Tuning a nanobody against a Streptomyces acyl carrier protein

The starting design is a nanobody that sits against helices and neighbouring loops of its target, an acyl carrier protein from an unclassified Streptomyces.

Starting design: QVQLQESGGGLVQPGGSLRLSCTASESDVTYLGEGWYRQISGKERELVARIIYLLDKIDYSDSVKGRFTITRDNTKNTVYLQMNSLKRGDTAVYYCNAYLLLGGRPEDIWGQGTQVTVSS

Target: MSADTTTRIETEVLGFVKERTGLELGAADDLFATGAVTSLFAMHLVTHVEQTYGVSVTGSLLKLDNFRSASAVAALVTTLRQEP

Predicted starting complex, target first:
């Protein structure tokens, strides 16, 4: 996965976050550190990632560390696209 | 097809305990949440307890908080509801629910329901 692809995913995740919460965050910022965290936001974030990137986040991969930041999401997506 | 199988309901005296079990037929699906709802006769189905997987957070209704505990055994793909200090008002049909992604689309999956009756 190229650096341009990683940056694109980060930007897209941050756009989703801004749409849902109004927050403008950096790629390494904790998506759940402020009052933006609800059960609904958490479920919508996972849904968005699966739909947008065509990945399945099952089992132990569905954990906060993999969704804590836009950079974490980009890394997760990169890993899932490289595994058979 | 994901299917949920509940068990553990029955008749119990006030102050007693029961443990409900809910086993899901598939493990290779993205589970966003799993838990228990109940339907008291003549009323709408209401939340009892649920796990929000991404947040590792458990939501309990106020009416059961401190008395009921939800847990999960990932090796058995099973969610449990331990119900202690049962009251007559806990009498209801209890439904297991899974909120999950099928082909990227969120879906609610329900079990068939199991009757819990609290009566002396």
């Amino acid at each position: 996965m190229s650096a341009d692809t990683t940056t694109r995913i980060e930007t897209e995740v941050l756009g989703f976050v801004k749409e849902r919460t109004g927050l403008e965050l950096g790629a390494a910022d904790d998506l759940f550190a402020t009052g933006a965290v609800t059960s609904l936001f958490a479920m919508h974030l996972v849904t968005h990632v699966e739909q947008t990137y065509g990945v399945s986040v099952t089992g132990s991969l569905l954990k906060l560390d993999n969704f804590r930041s836009a950079s974490a999401v980009a890394a997760l997506v990169t890993t899932l696209r490289q595994e058979p | 097809q994901v299917q949920l199988q509940e068990s553990g309901g029955g008749l119990v005296q006030p102050g007693g305990s029961l443990r409900l079990s809910c086993t899901a037929s598939e493990s290779d699906v993205t589970y966003l949440g799993e838990g228990w709802y109940r339907q008291i006769s003549g009323k709408e189905r209401e939340l009892v307890a649920r796990i929000i997987y991404l947040l590792d957070k458990i939501d309990y209704s106020d009416s059961v908080k401190g008395r009921f505990t939800i847990t999960r055994d990932n090796t058995k793909n099973t969610v449990y509801l331990q119900m202690n200090s049962l009251k007559r008002g806990d009498t209801a049909v209890y439904y297991c629910n899974a909120y999950l992604l099928l082909g990227g689309r969120p879906e609610d999956i329900w079990g068939q329901g199991t009757q819990v009756t609290v009566s002396s």

Numbering runs sequentially along each chain, not by an antibody scheme. In the binder's CDR1 loop, Thr30 hydrogen-bonds to target Glu50 and the Val57 backbone, while Leu32 rests on target Met43 and Val46. CDR2 sets Ile52 beside target Ser39, and Leu54 and Leu55 on a largely nonpolar patch around target Ala42. CDR3 lies along target Met43, Thr47, Glu50 and Gln51. All structures and binding effects here are computed, so experiments might tell a different story.

Each mutant is made from and compared with the template, the best design so far.

1. What happens with Leu101→Asn and Arg105→His in CDR3, where the leucine lies against target Thr47 and Glu50 and the arginine grazes Gln51? The pair is predicted to impair binding and is dropped. The mutant has no reliable pose; losing the leucine's nonpolar surface is a plausible cause, though either mutation could contribute.

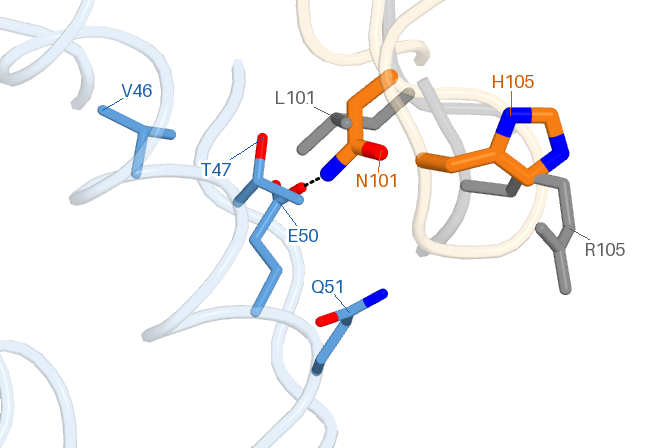
Leu101→Asn and Arg105→His near target Thr47, Glu50 and Gln51, with old side chains gray, new ones orange and target residues blue. Dashes in these pictures mark polar contacts in a single prediction; the discussion ignores those that don't recur across predictions.

2. In CDR2, Tyr53 only brushes target Leu62, so what does Tyr53→Pro do? The mutant outperforms the template in silico and replaces it. Proline makes equally little contact, but its neighbour Leu54 gains a backbone-to-backbone hydrogen bond with target Leu64. The rigid ring probably favors a loop shape suited to that bond.

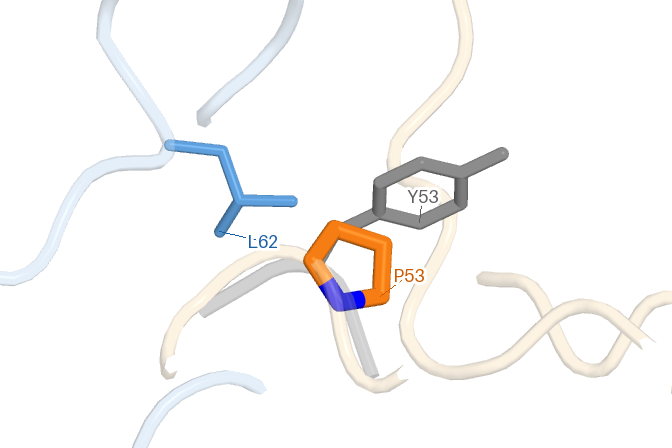
Tyr53→Pro beside target Leu62.

3. How do Leu32→Phe and Ile52→Leu fare, given that Leu32 covers target Met43 and Val46 and Ile52 meets target Ser39 and Met43? They are predicted to impair binding severely, so the template stands. No dependable pose emerges. An aromatic ring may crowd the helix, but its effect cannot be separated from the altered branching at position 52.

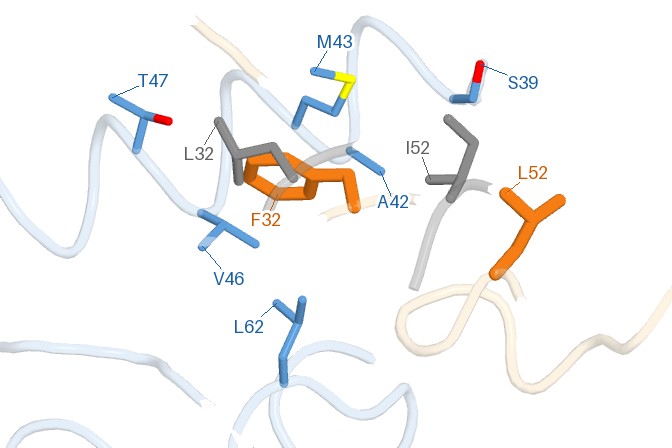
Leu32→Phe and Ile52→Leu near target Ser39, Met43 and Val46.

4. What follows from Gly33→Arg in CDR1 and Leu55→Ile in CDR2, where the glycine skims target Met43 and the leucine contacts Phe32, Ser39 and Ala42? Together they are predicted to improve binding, and both are kept. Arg33 still only skims the methionine, and Ile55 holds target Phe32 and Ala42. Binder Lys57 loses a hydrogen bond to target Ser39, and binder Pro106 leaves target Thr47. These contacts do not explain the gain.

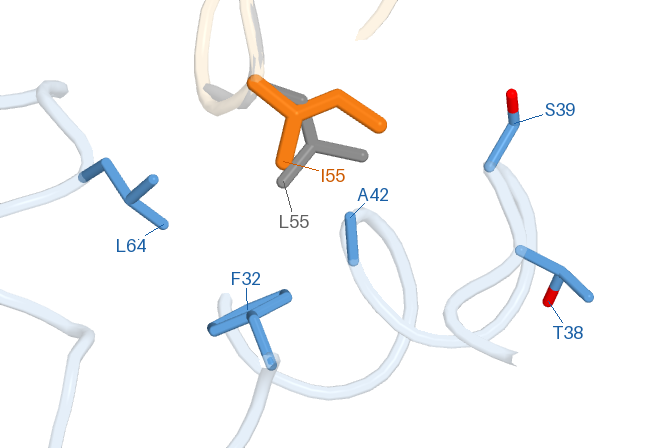
Leu55→Ile near target Phe32, Ser39 and Ala42.

5. With Ile52 against target Ser39 and Met43, and Ile55 against target Phe32 and Ala42, what comes of Ile52→Val and Ile55→Thr? This mutant underperforms in silico and is set aside. Val52 scarcely reaches its partners, and Thr55 retains only target Phe32. Both side chains are smaller and threonine is polar, so less nonpolar surface is probably buried.

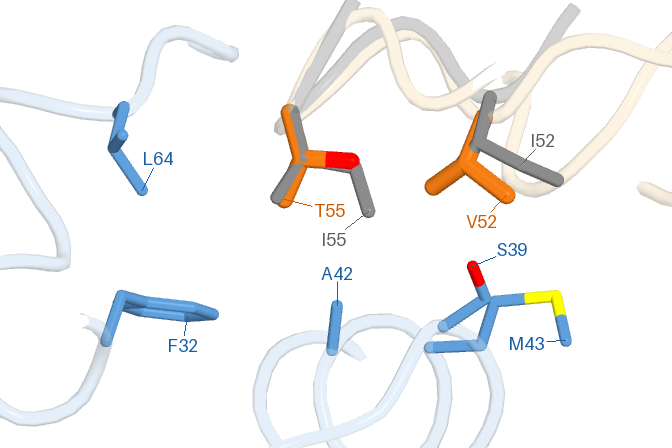
Ile52→Val and Ile55→Thr near target Phe32, Ser39, Ala42 and Met43.

6. What does Leu32→Ile do on its own, where the leucine lies over target Met43 and Val46? It is predicted to impair binding, and leucine stays. Isoleucine touches the same residues, so the contacts offer no explanation. Branching closer to the backbone may fit this helix surface less comfortably.

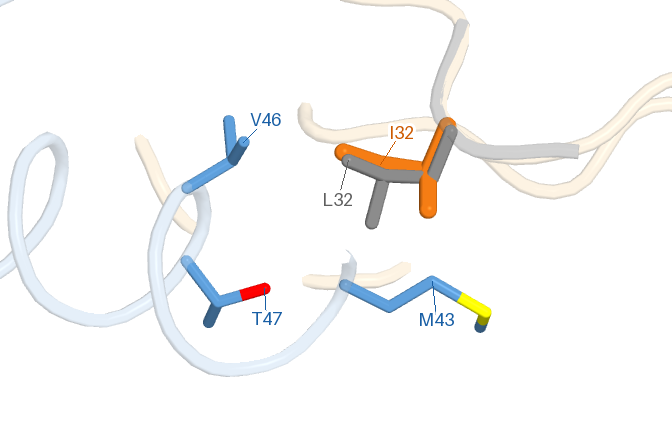
Leu32→Ile beside target Met43, Val46 and Thr47.

7. Ser27 in CDR1 lightly touches target Thr58, and Leu102 in CDR3 has no consistent partner; what do Ser27→Thr and Leu102→Arg bring? In silico the mutant outperforms the template, and both mutations carry forward. Neither new side chain adds a contact. Binder Gly104 gains a backbone hydrogen bond to target Glu50, while binder Thr30 stops pressing against that glutamate but keeps its hydrogen bond. The benefit may be indirect, through loop shape or charge.

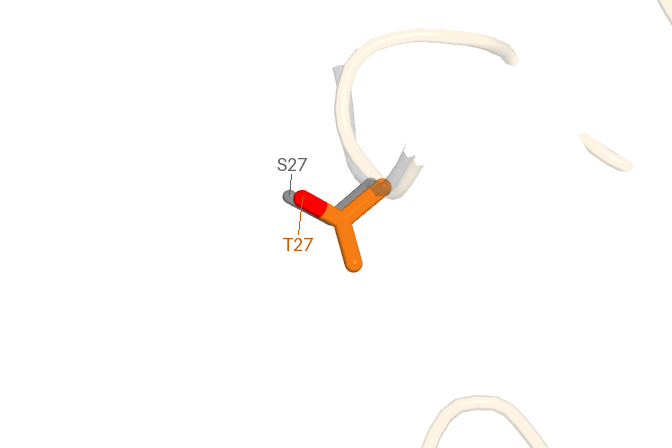
Ser27→Thr, with no target residue near enough to draw.

8. What about Leu54→Glu with Leu101→Ile? Leu54 nestles among target Ala42, Leu62, Lys63 and Phe67, and Leu101 spans target Val46, Thr47 and Glu50. The mutant underperforms by a wide margin in silico and is discarded. It cannot be placed with confidence. Burying a carboxylate in a mostly nonpolar patch is likely costly, although this pair alone cannot assign the blame.

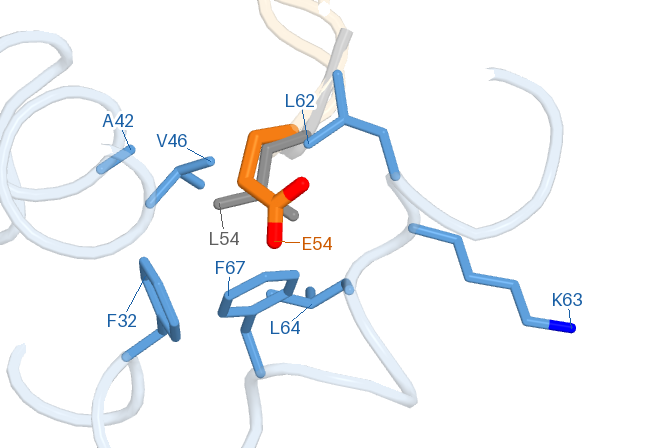
Leu54→Glu laid onto the template's pose, among target Ala42, Leu62, Lys63 and Phe67.

9. Arg33 makes only glancing contact with target Met43, so how does Arg33→Trp compare? It is predicted to impair binding greatly, and arginine remains. Tryptophan does settle against Met43, so added contact is no guarantee of a better design. Since glycine and flexible arginine are both accommodated here, the rigid, bulky ring may disturb the surrounding loops.

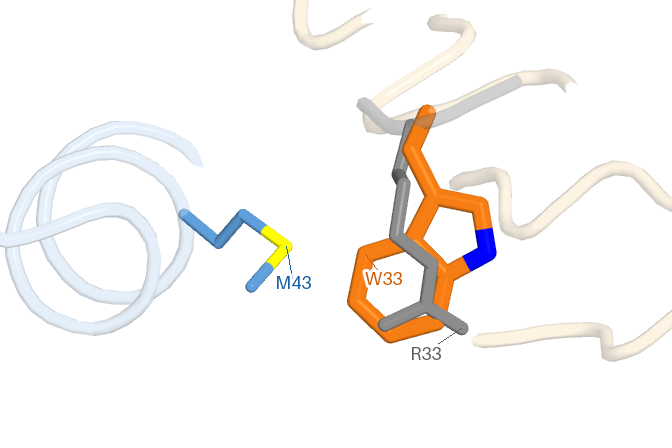
Arg33→Trp beside target Met43.

10. What is the effect of Thr30→Val, when the threonine touches target Val57 and Leu62 and hydrogen-bonds to Glu50 and the Val57 backbone? The mutant underperforms in silico, leaving the template as it is. Valine contacts target Val57, Thr58 and Leu62, but the threonine's hydrogen bonds vanish, as does the bond from binder Leu54 to target Leu64. The side chains are similar in size, which points to the hydroxyl as the useful feature.

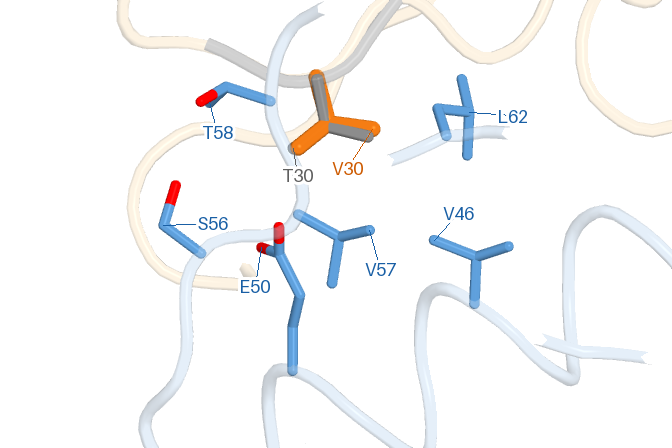
Thr30→Val near target Glu50, Val57, Thr58 and Leu62.

11. How does Leu101→Ile fare alone, at the leucine's place against target Val46, Thr47 and Glu50? The mutation is predicted to impair binding and is not kept. Isoleucine retains those partners, but target Glu50 loses its bond to binder Gly104 and again presses against binder Thr30, suggesting a small shift in CDR3. The setback is milder than in mutant 8, which implicates Leu54→Glu in that larger loss.

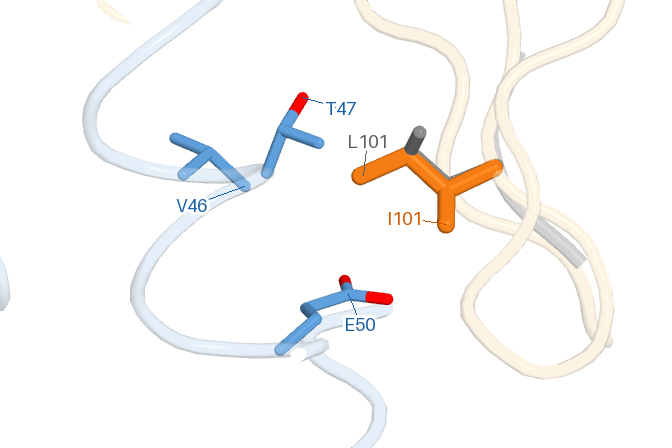
Leu101→Ile beside target Val46, Thr47 and Glu50.

12. Within CDR1, Asp28 grazes target Thr58 and Leu32 sits on target Met43 and Val46; what results from Asp28→Glu and Leu32→Lys? The mutant underperforms badly in silico and goes no further. Its pose is uncertain. A charge facing nonpolar side chains seems a likelier cause than a longer acid at the rim, though neither is tested alone.

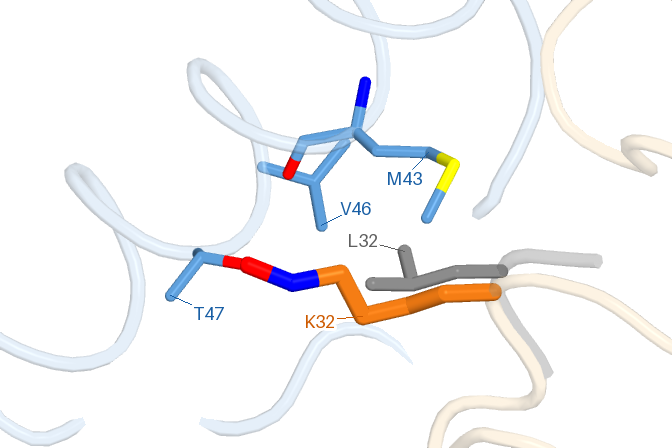
Leu32→Lys near target Met43, Val46 and Thr47.

13. What if Leu32→Val, over target Met43 and Val46, accompanies Leu54→Trp, in the patch formed by target Ala42, Leu62, Lys63 and Phe67? The combination is predicted to impair binding sharply, so both leucines stay. No trustworthy pose is found. Valine may be too short for its site, tryptophan too large for its own, or both.

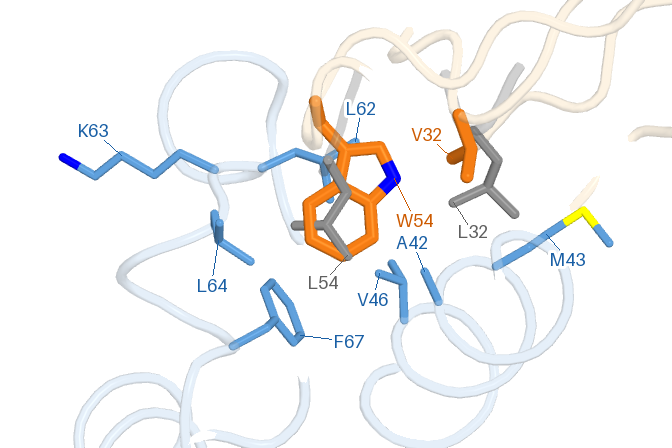
Leu32→Val and Leu54→Trp near target Ala42, Met43, Val46, Leu62 and Phe67.

14. Where do Leu32→Trp and Gly103→Leu lead, with the leucine on target Met43 and Val46 and the CDR3 glycine just reaching Glu50 and Ser56? In silico the mutant greatly underperforms the template, which is retained. Trp32 adds target Ala42 to its partners, and Leu103 meets target Gly54 and Val55 and makes a backbone hydrogen bond to Ser56. However, binder Leu54 loses target Ala42, and binder Ile55 trades target Phe32 and Ala42 for Ser39. The added bulk appears to displace CDR2.

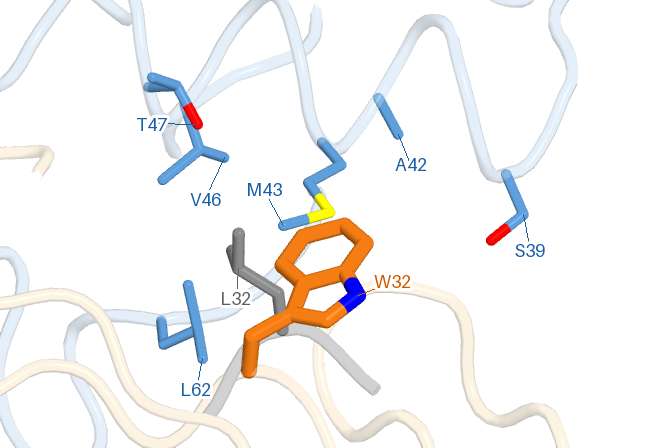
Leu32→Trp near target Ala42, Met43 and Val46.

15. What happens when Arg33→Gly and Ile55→Leu restore the starting residues, replacing an arginine that skims target Met43 and an isoleucine against Phe32 and Ala42? The reversal is predicted to impair binding and is not adopted. Those contacts persist, and binder Lys57 regains its hydrogen bond to target Ser39. The result agrees with mutant 4, but again the contacts give no reason, and neither position can take sole credit.

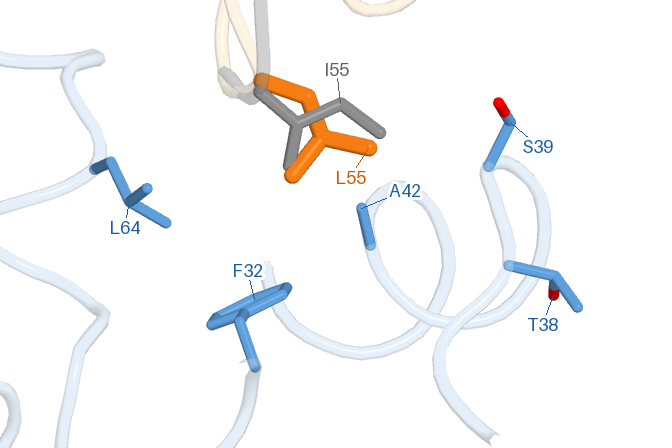
Ile55→Leu near target Phe32, Ser39 and Ala42.

16. Binder Leu32 and Ile52 share target Met43 and also touch Val46 and Ser39 respectively, so what do Leu32→Met and Ile52→Val do? The mutant underperforms in silico, and the template holds. Met32 keeps the leucine's partners, Val52 keeps only the target methionine, and binder Leu54 loses its backbone bond to target Leu64. A more flexible side chain and a shorter one may together loosen the fit.

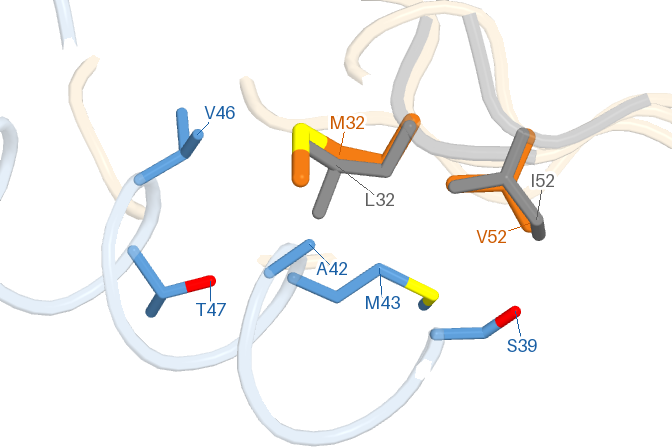
Leu32→Met and Ile52→Val near target Ser39, Met43 and Val46.

17. How does Thr30→Asp fare where the threonine hydrogen-bonds to target Glu50 and the Val57 backbone? It is predicted to impair binding severely, and threonine is kept. The mutant has no reliable placement. A charged aspartate side chain cannot donate a hydrogen bond and probably repels the glutamate, which would explain a larger loss than with neutral valine.

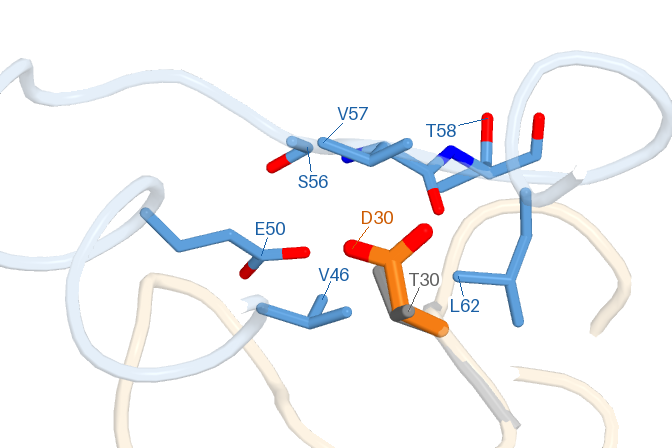
Thr30→Asp laid onto the template's pose, near target Glu50, Val57 and Leu62.

The best design overall is mutant 7, carrying Ser27→Thr, Gly33→Arg, Tyr53→Pro, Leu55→Ile and Leu102→Arg. It far outperforms the starting design in silico, and its interface is predicted with confidence.

Final design: QVQLQESGGGLVQPGGSLRLSCTASETDVTYLREGWYRQISGKERELVARIIPLIDKIDYSDSVKGRFTITRDNTKNTVYLQMNSLKRGDTAVYYCNAYLLRGGRPEDIWGQGTQVTVSS

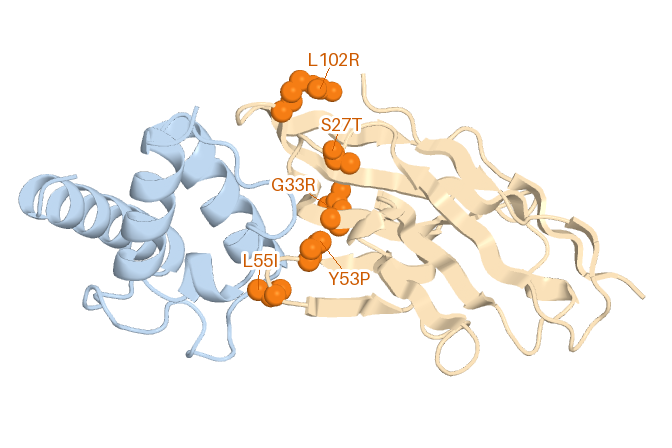
The final complex, with the target pale blue, the binder pale orange and side chains that differ from the start as orange spheres.

For this target, the predictions favor medium-sized aliphatic side chains across the interface: Leu32 on target Met43 and Val46, Ile52 on target Ser39 and Met43, Leu54 among target Ala42, Leu62, Lys63 and Phe67, Ile55 on target Phe32 and Ala42, and Leu101 along target Val46, Thr47 and Glu50. They also favor a hydroxyl at binder position 30 for target Glu50 and the Val57 backbone, with backbone hydrogen bonds from Leu54 to target Leu64 and from Gly104 to target Glu50 and Gln51. Binder Pro53 seems to help by shaping CDR2, while Arg33 with Ile55, and Thr27 with Arg102, are supported only as pairs.

On the binder, the predictions argue against valine or aspartate at 30, tryptophan at 33, and even isoleucine for leucine at 32 or 101. Paired mutations also warn, less directly, against charges or aromatic rings at 32 and 54 and smaller side chains at 52 and 55.